# Working notes: a two-helix minibinder against a pentatricopeptide repeat protein

## The two chains and the site

Target, a pentatricopeptide repeat-containing protein from Pentapetalae, possibly one domain of it: MKIHGLVVVLGYQSFMPVSNSLIDMYGKCFSPCSARKVFEEMGNRNEVSWCSLLFAYANSGQFSVAGEVFDSMPKRVEISWNTMIAGYARYGETELCLDLFKKMRTSSCRPDQWTFSALHECLC
Binder, the 65-residue starting design: SSELKEELRMTLFIFKEVSKKFLSVYKELIRRGNEEAAKRVKAKFEKLVKNFAEIFKEIIKELKQ

Pentatricopeptide repeat proteins are built from repeated helical pairs, and many of them bind RNA. The site used here lies toward the end of the target chain shown. It has a greasy part (L98, F101, F116, L119, L123), a basic part (K102, R105, R110), an acidic residue (E95), and a loop holding P111 and D112.

Structures and binding effects alike are computed by a model; nothing here is measured.

The binder meets this site with two helices. On helix 1, E7 forms salt bridges with the target's R105 and R110, while M10, I14 and V18 rest on its greasy side chains. On helix 2, K47 pairs with the target's E95, N51 hydrogen-bonds to K102, F52 meets L123, E54 pairs with K102, I55 covers F101 and K102, and E62 pairs with R105 and R110.

## The basic patch and the middle of helix 2

Round 1 makes two mutations, E7P and E58Q. E7 holds the target's R105 and R110 by salt bridges and lies against P111 and F116; E58, on helix 2, only grazes R105. Predicted affinity for the target after E7P and E58Q: reduced. The model offers no pose for the pair that it trusts. Both mutations remove a negative charge near basic residues, and proline also tends to disrupt a helix, so either could plausibly contribute. The starting design stays the best so far.

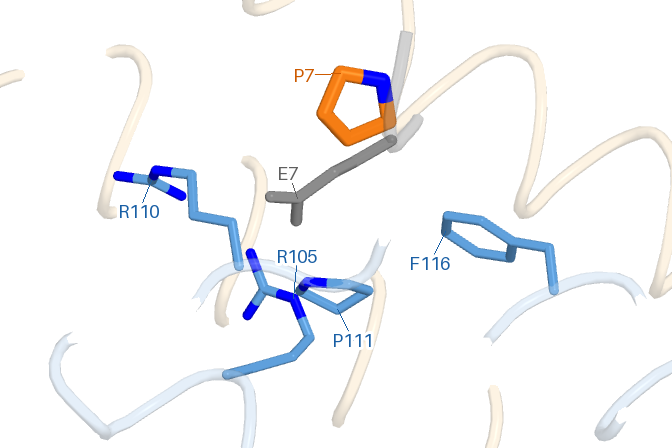
Close-up of E7P, old side chain gray and new one orange, laid onto the earlier design's pose beside the target's R105, R110, P111 and F116 in blue. Throughout, dashed lines are the polar contacts of just the one model drawn; only those that persist from model to model count as bonds in the text.

Round 2 is a single mutation, N51V. N51 sits on helix 2, touching the target's L98 and K102 and hydrogen-bonding to K102. All told, the N51V variant is predicted to bind the target no differently. Its pose is uncertain, so the contacts cannot settle why. Perhaps valine's greasy bulk beside L98 makes up for the lost polar group. The mutation is not carried forward.

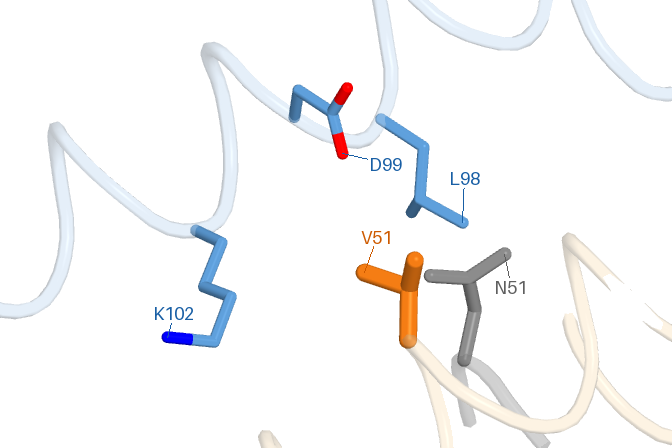
Close-up of N51V with the target's L98, D99 and K102.

Round 3 combines F13A, K21R, I59F and E62D. On helix 1, F13 brushes the target's H120 and K21 lies against C124; on helix 2, I59 covers R105 and E62 pairs with R105 and R110. Binding-wise, the four-fold variant is predicted to be impaired. No reliable pose comes with it, and the blame cannot be divided. One candidate is F13A, which strips away a large aromatic side chain. The starting design remains the reference.

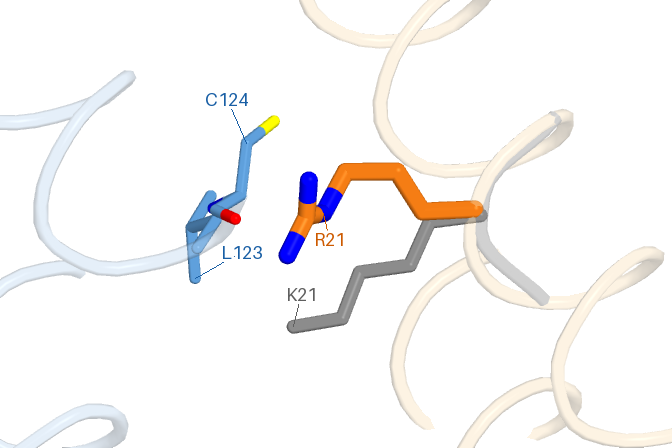
Close-up of K21R, laid onto the earlier design's pose, with the target's L123 and C124.

Round 4 pairs I55Q with a second try of E62D. I55 covers the target's F101 and the greasy part of K102; E62 again holds R105 and R110. According to the prediction, the two mutations make the binder worse at holding the target. The pose is again too uncertain to read. Putting a polar glutamine against F101 is a likely cost, though the shorter acid at 62 may share in it. Neither mutation is kept.

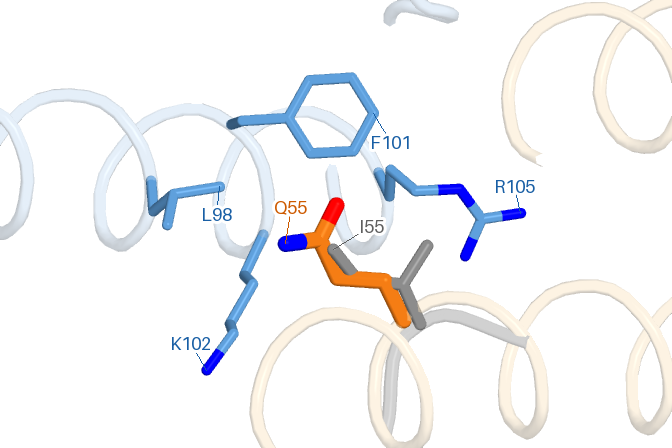
Close-up of I55Q, laid onto the earlier design's pose, with the target's L98, F101, K102 and R105.

## The start of helix 1

Round 5 is E6F alone. E6 sits near the start of helix 1, next to E7, and has no steady contact with the target. E6F leaves the predicted hold of the binder on the target, versus the best design so far, tighter. F6 now lies against the target's D112, Q113 and F116. The likely gain is an aromatic surface set against F116 where the binder had none. E6F is carried forward, and every later round builds on it.

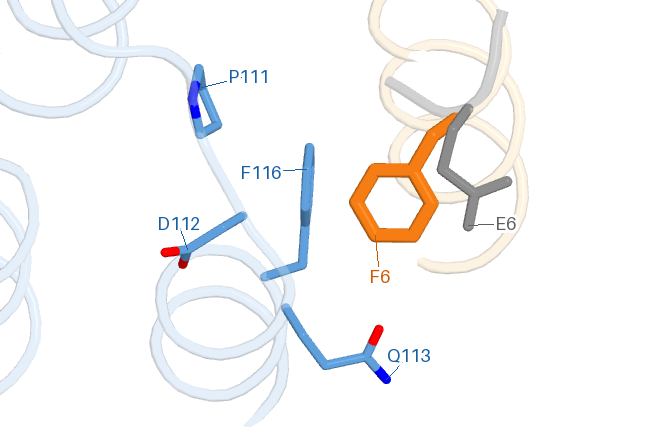
Close-up of E6F with the target's P111, D112, Q113 and F116.

Round 6 makes E3R, F6L, V18I and L48Q together. E3 touches nothing steadily; F6 has its new contacts with D112, Q113 and F116; V18 rests on the target's L123; L48, on helix 2, grazes T94, L98 and L123. Predicted affinity after these four mutations: greatly reduced. With no dependable pose, no single culprit can be named. Losing the aromatic ring at 6 and placing a polar group at 48 are both plausible costs. The E6F design stands.

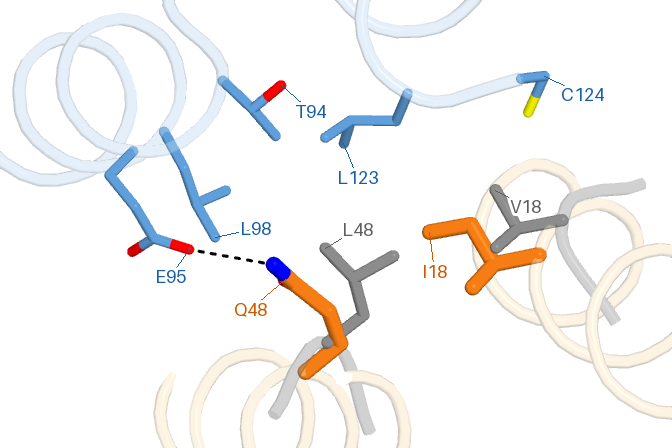
Close-up of L48Q and V18I with the target's T94, E95, L98, L123 and C124.

## Helix 2 along T94, E95 and L123

Round 7 makes E35L and K44R, both at helix 2 positions without steady target contact. All told, the double variant is predicted to bind the target no differently. L35 still touches nothing, while R44 gains a hydrogen bond to the target's T94. A single polar contact at the edge may simply add too little to show. The best design so far is unchanged.

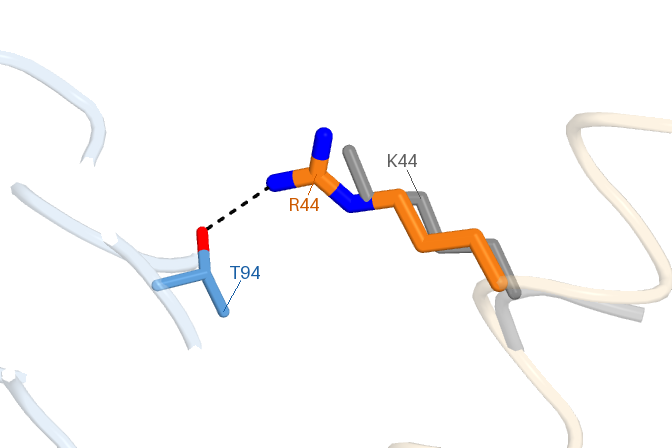
Close-up of K44R with the target's T94.

Round 8 makes V18F and K47Q. V18 lies on the target's L123, and K47 forms a salt bridge with E95. Binding-wise, the double variant is predicted to be impaired. The model settles on no clear pose. Glutamine cannot keep the charge pairing with E95, which may explain part of the loss; whether the larger ring at 18 also hurts cannot be told from this round. Both mutations are dropped.

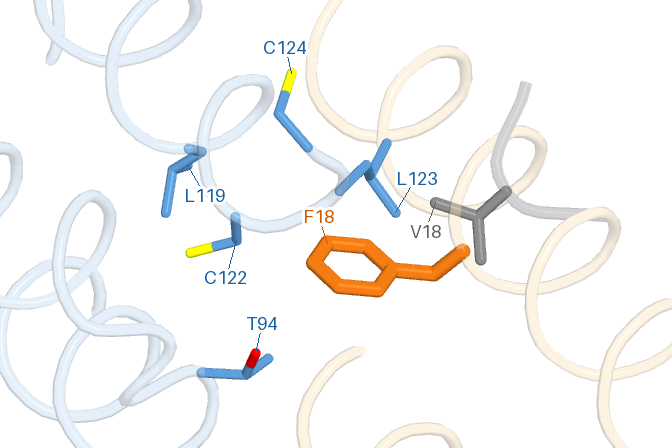
Close-up of V18F with the target's T94, L119, C122, L123 and C124.

Round 9 is F52K alone. F52 is the helix 2 aromatic that lies against the target's L123. According to the prediction, F52K makes the binder far worse at holding the target. The pose is lost to confidence too. Since nothing else changes, the loss belongs to this position: a charged lysine is probably a poor replacement for a greasy ring beside leucine. F52 stays.

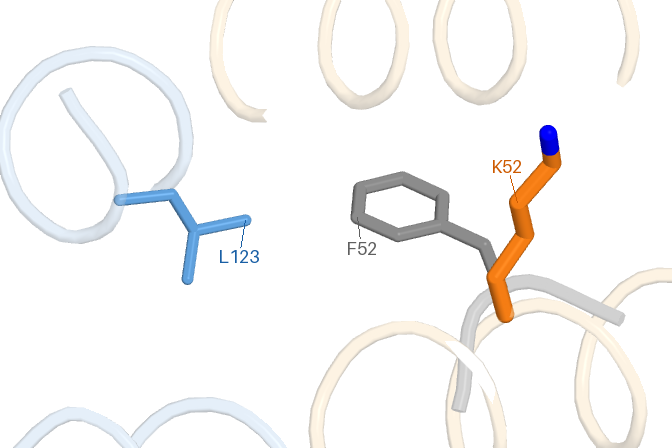
Close-up of F52K with the target's L123.

Round 10 combines I14L, L48F, I55T and E62S. I14 rests on the target's F116, L119 and H120; L48 grazes T94, L98 and L123; I55 covers F101 and K102; E62 pairs with R105 and R110. The four mutations leave the predicted hold on the target, versus the best design so far, much looser. No trustworthy pose results. Serine gives up the charge that faces two arginines, and threonine is smaller and more polar than isoleucine, but the shares are unknown. Nothing is kept.

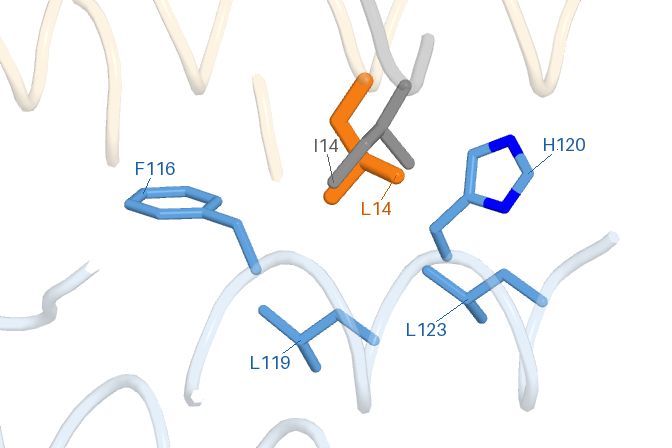
Close-up of I14L with the target's F116, L119, H120 and L123.

## Helix 1 against F116, L119 and L123

Round 11 is T11A. T11 makes only slight contact with the target's F116. Predicted affinity after T11A: unchanged. A11 keeps the same slight contact, so there was probably little here to lose. The mutation is not carried forward.

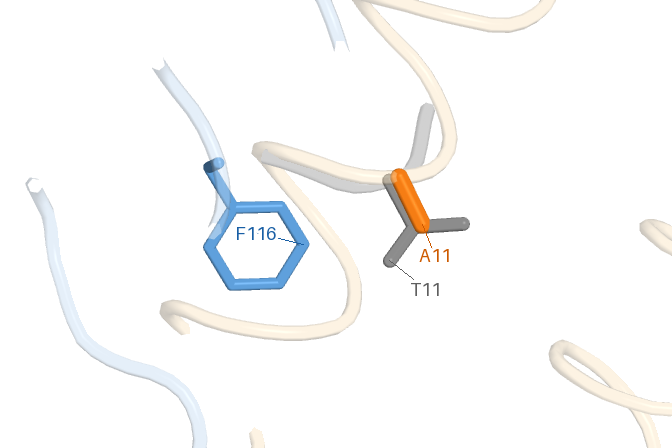
Close-up of T11A with the target's F116.

Round 12 is I14V, at the residue that rests on the target's F116, L119 and H120. All told, the I14V variant is predicted to bind the target no differently. V14 keeps L119 and H120 but gives up F116. Elsewhere, the binder's E17 gains a hydrogen bond to H120, and K21 gains one to the backbone of C124. Valine is only slightly smaller and just as greasy, and the new polar contacts may offset what it loses. I14 remains.

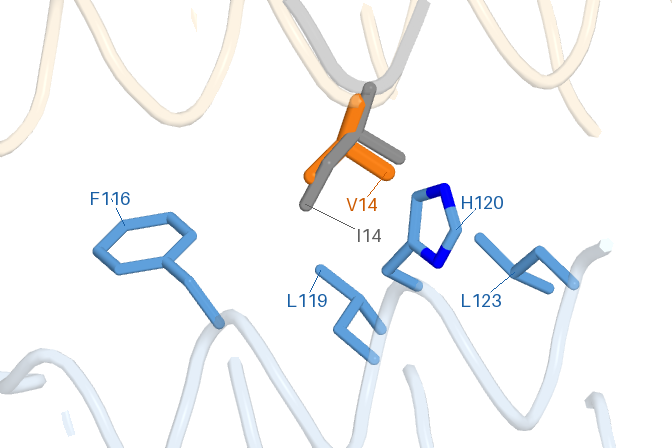
Close-up of I14V with the target's F116, L119, H120 and L123.

Round 13 makes E17D, K21A, E28S and N51A. E17 grazes the target's H120 and C124, K21 lies against C124, E28 has no steady contact, and N51 touches L98 and K102 and hydrogen-bonds to K102. Binding-wise, the combination is predicted to be impaired. Its pose is not reliable. Three of the four changes shorten a side chain at the interface, so lost reach is a fair suspicion, but not one that can be pinned to a position. The best design so far holds.

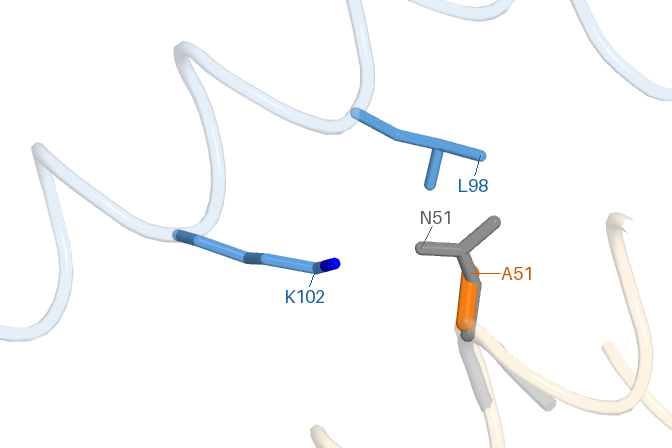
Close-up of N51A with the target's L98 and K102.

Round 14 is V18Y, at the residue lying on the target's L123. According to the prediction, V18Y makes the binder no better or worse at holding the target. Y18 reaches T94, L119 and L123 and hydrogen-bonds to the backbone of L119. In exchange, the binder's E7 and I14 lose their contact with F116, and K21 shifts from C124 to L123. Gains and losses seem to cancel. V18 is retained.

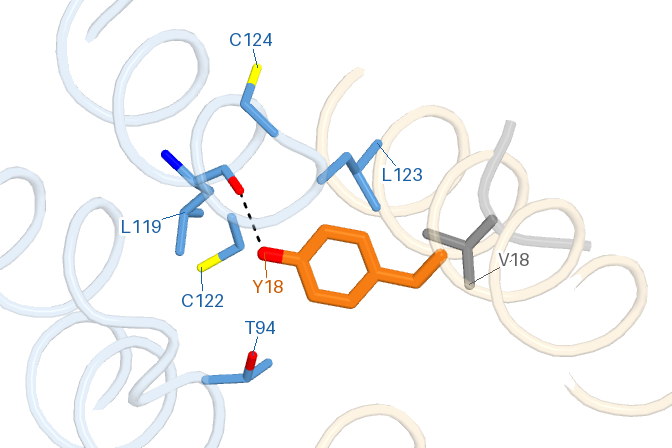
Close-up of V18Y with the target's T94, L119, C122, L123 and C124.

Round 15 makes E3L, E17L, L48I and E62T. E3 touches nothing steadily, E17 grazes H120 and C124, L48 grazes T94, L98 and L123, and E62 pairs with the target's R105 and R110. The four mutations leave the predicted hold on the target, versus the best design so far, much looser. There is no pose to lean on. Threonine's lack of charge opposite two arginines is the plainest suspect, though not an isolated one. All four are dropped.

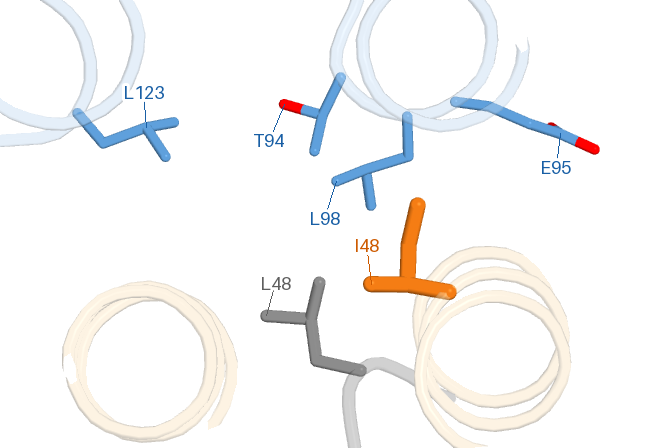
Close-up of L48I with the target's T94, E95, L98 and L123.

Round 16 makes E7K, K47Y, E58D and I59V. E7 pairs with R105 and R110 and touches P111 and F116; K47 pairs with E95; E58 grazes R105; I59 covers R105. Predicted affinity after these mutations: greatly reduced. The pose cannot be relied on. E7K sets a positive charge against two arginines, where repulsion is expected, and K47Y gives up the charge facing E95. The E6F design is still the reference.

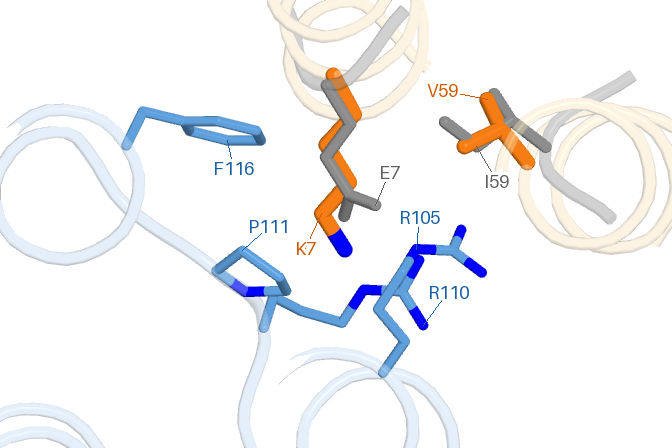
Close-up of E7K and I59V, laid onto the earlier design's pose, with the target's R105, R110, P111 and F116.

## The helix 1 tip and the polar side of helix 2

Round 17 makes E3Q and K57A. Neither E3, near the tip of helix 1, nor K57, on helix 2, has a steady target contact. All told, the double variant is predicted to bind the target far more strongly. Q3 now lies against the target's R110 and hydrogen-bonds to the backbone of P111; A57 still touches nothing. The new contacts point to Q3 as the likelier source, but the two were not tested apart. Both are carried forward.

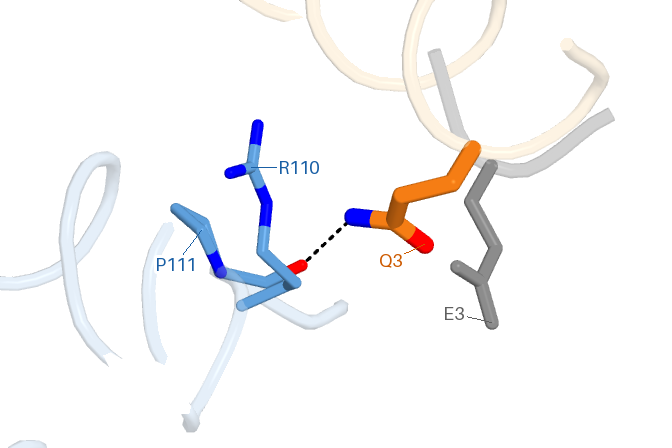
Close-up of E3Q with the target's R110 and P111.

Round 18 is N51A alone, on this new background. N51 touches the target's L98 and hydrogen-bonds to K102. Binding-wise, the N51A variant is predicted to be impaired. A51 barely reaches L98, the hydrogen bond is gone, and the neighbouring K47 loses its packing against E95. Alanine is probably too small to fill this spot, which also fits valine's neutral result. N51 stays.

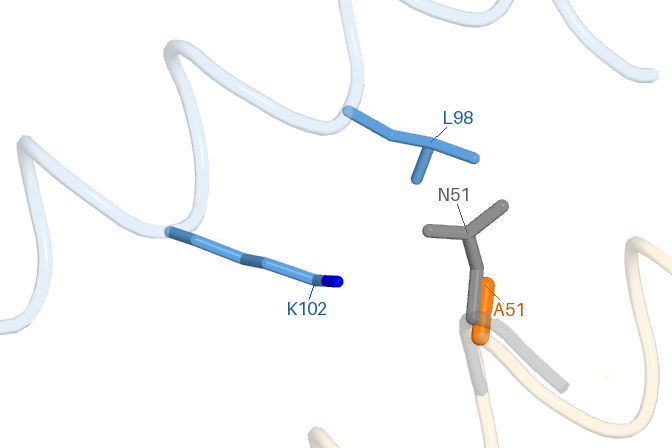
Close-up of N51A with the target's L98 and K102.

Round 19 makes K44R, E46K, K47R and E58T. K44 and E46 have no steady contact, K47 forms a salt bridge with the target's E95, and E58 grazes R105. According to the prediction, the four mutations make the binder better at holding the target. R44 hydrogen-bonds to T94 and T58 to R105; K46 touches nothing, and R47 only grazes E95. The two new hydrogen bonds may outweigh the weaker contact at 47, but the gain belongs to the set. All four are carried forward.

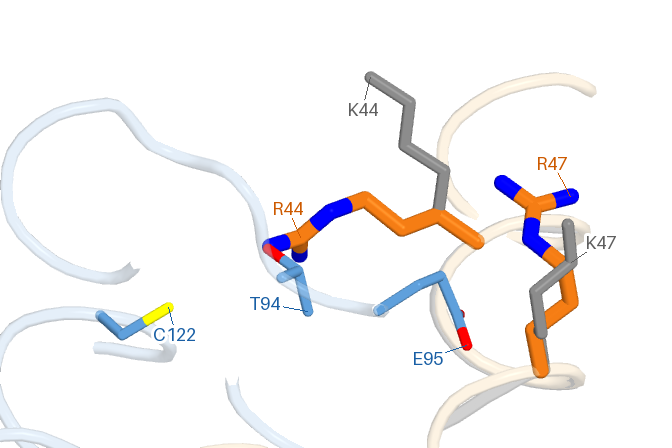
Close-up of K47R and K44R with the target's T94, E95 and C122.

## What this target wants from a binder

The best design overall is the one from round 19. It carries E3Q, E6F, K44R, E46K, K47R, K57A and E58T, and it is predicted to bind far more strongly than the start: SSQLKFELRMTLFIFKEVSKKFLSVYKELIRRGNEEAAKRVKARFKRLVKNFAEIFATIIKELKQ

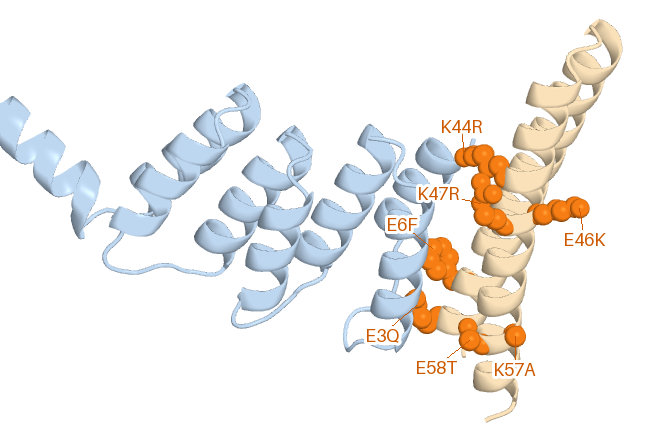
The whole final complex, target pale blue and binder pale orange, with the side chains that differ from the start shown as orange spheres.

The predictions favor greasy side chains at the centre of the interface. F52 against the target's L123 is the clearest case, since lysine there is very costly on its own. F6 against F116 is a clear gain, also on its own. Positions 14 and 18 need something greasy but tolerate some change: valine at 14 and tyrosine at 18 are each neutral. I55 is best left greasy over F101, though its polar replacements were only tried in company.

Around R105 and R110, the predictions favor keeping the acids E7 and E62. Every set that altered either one fared worse, yet neither was tested alone. At 58, threonine is acceptable within a winning set, so a charge is not essential there. At 51, a side chain with some bulk is favored: asparagine and valine score alike, while alanine falls short. Near the tip of helix 1, glutamine at 3 is promising beside R110 and P111, as is arginine at 44 beside T94, with the reminder that each gain came in a set.

What to avoid, on these predictions, is charge in the greasy centre, positive charge facing the arginines, and small side chains at positions that fill space. T11 matters little.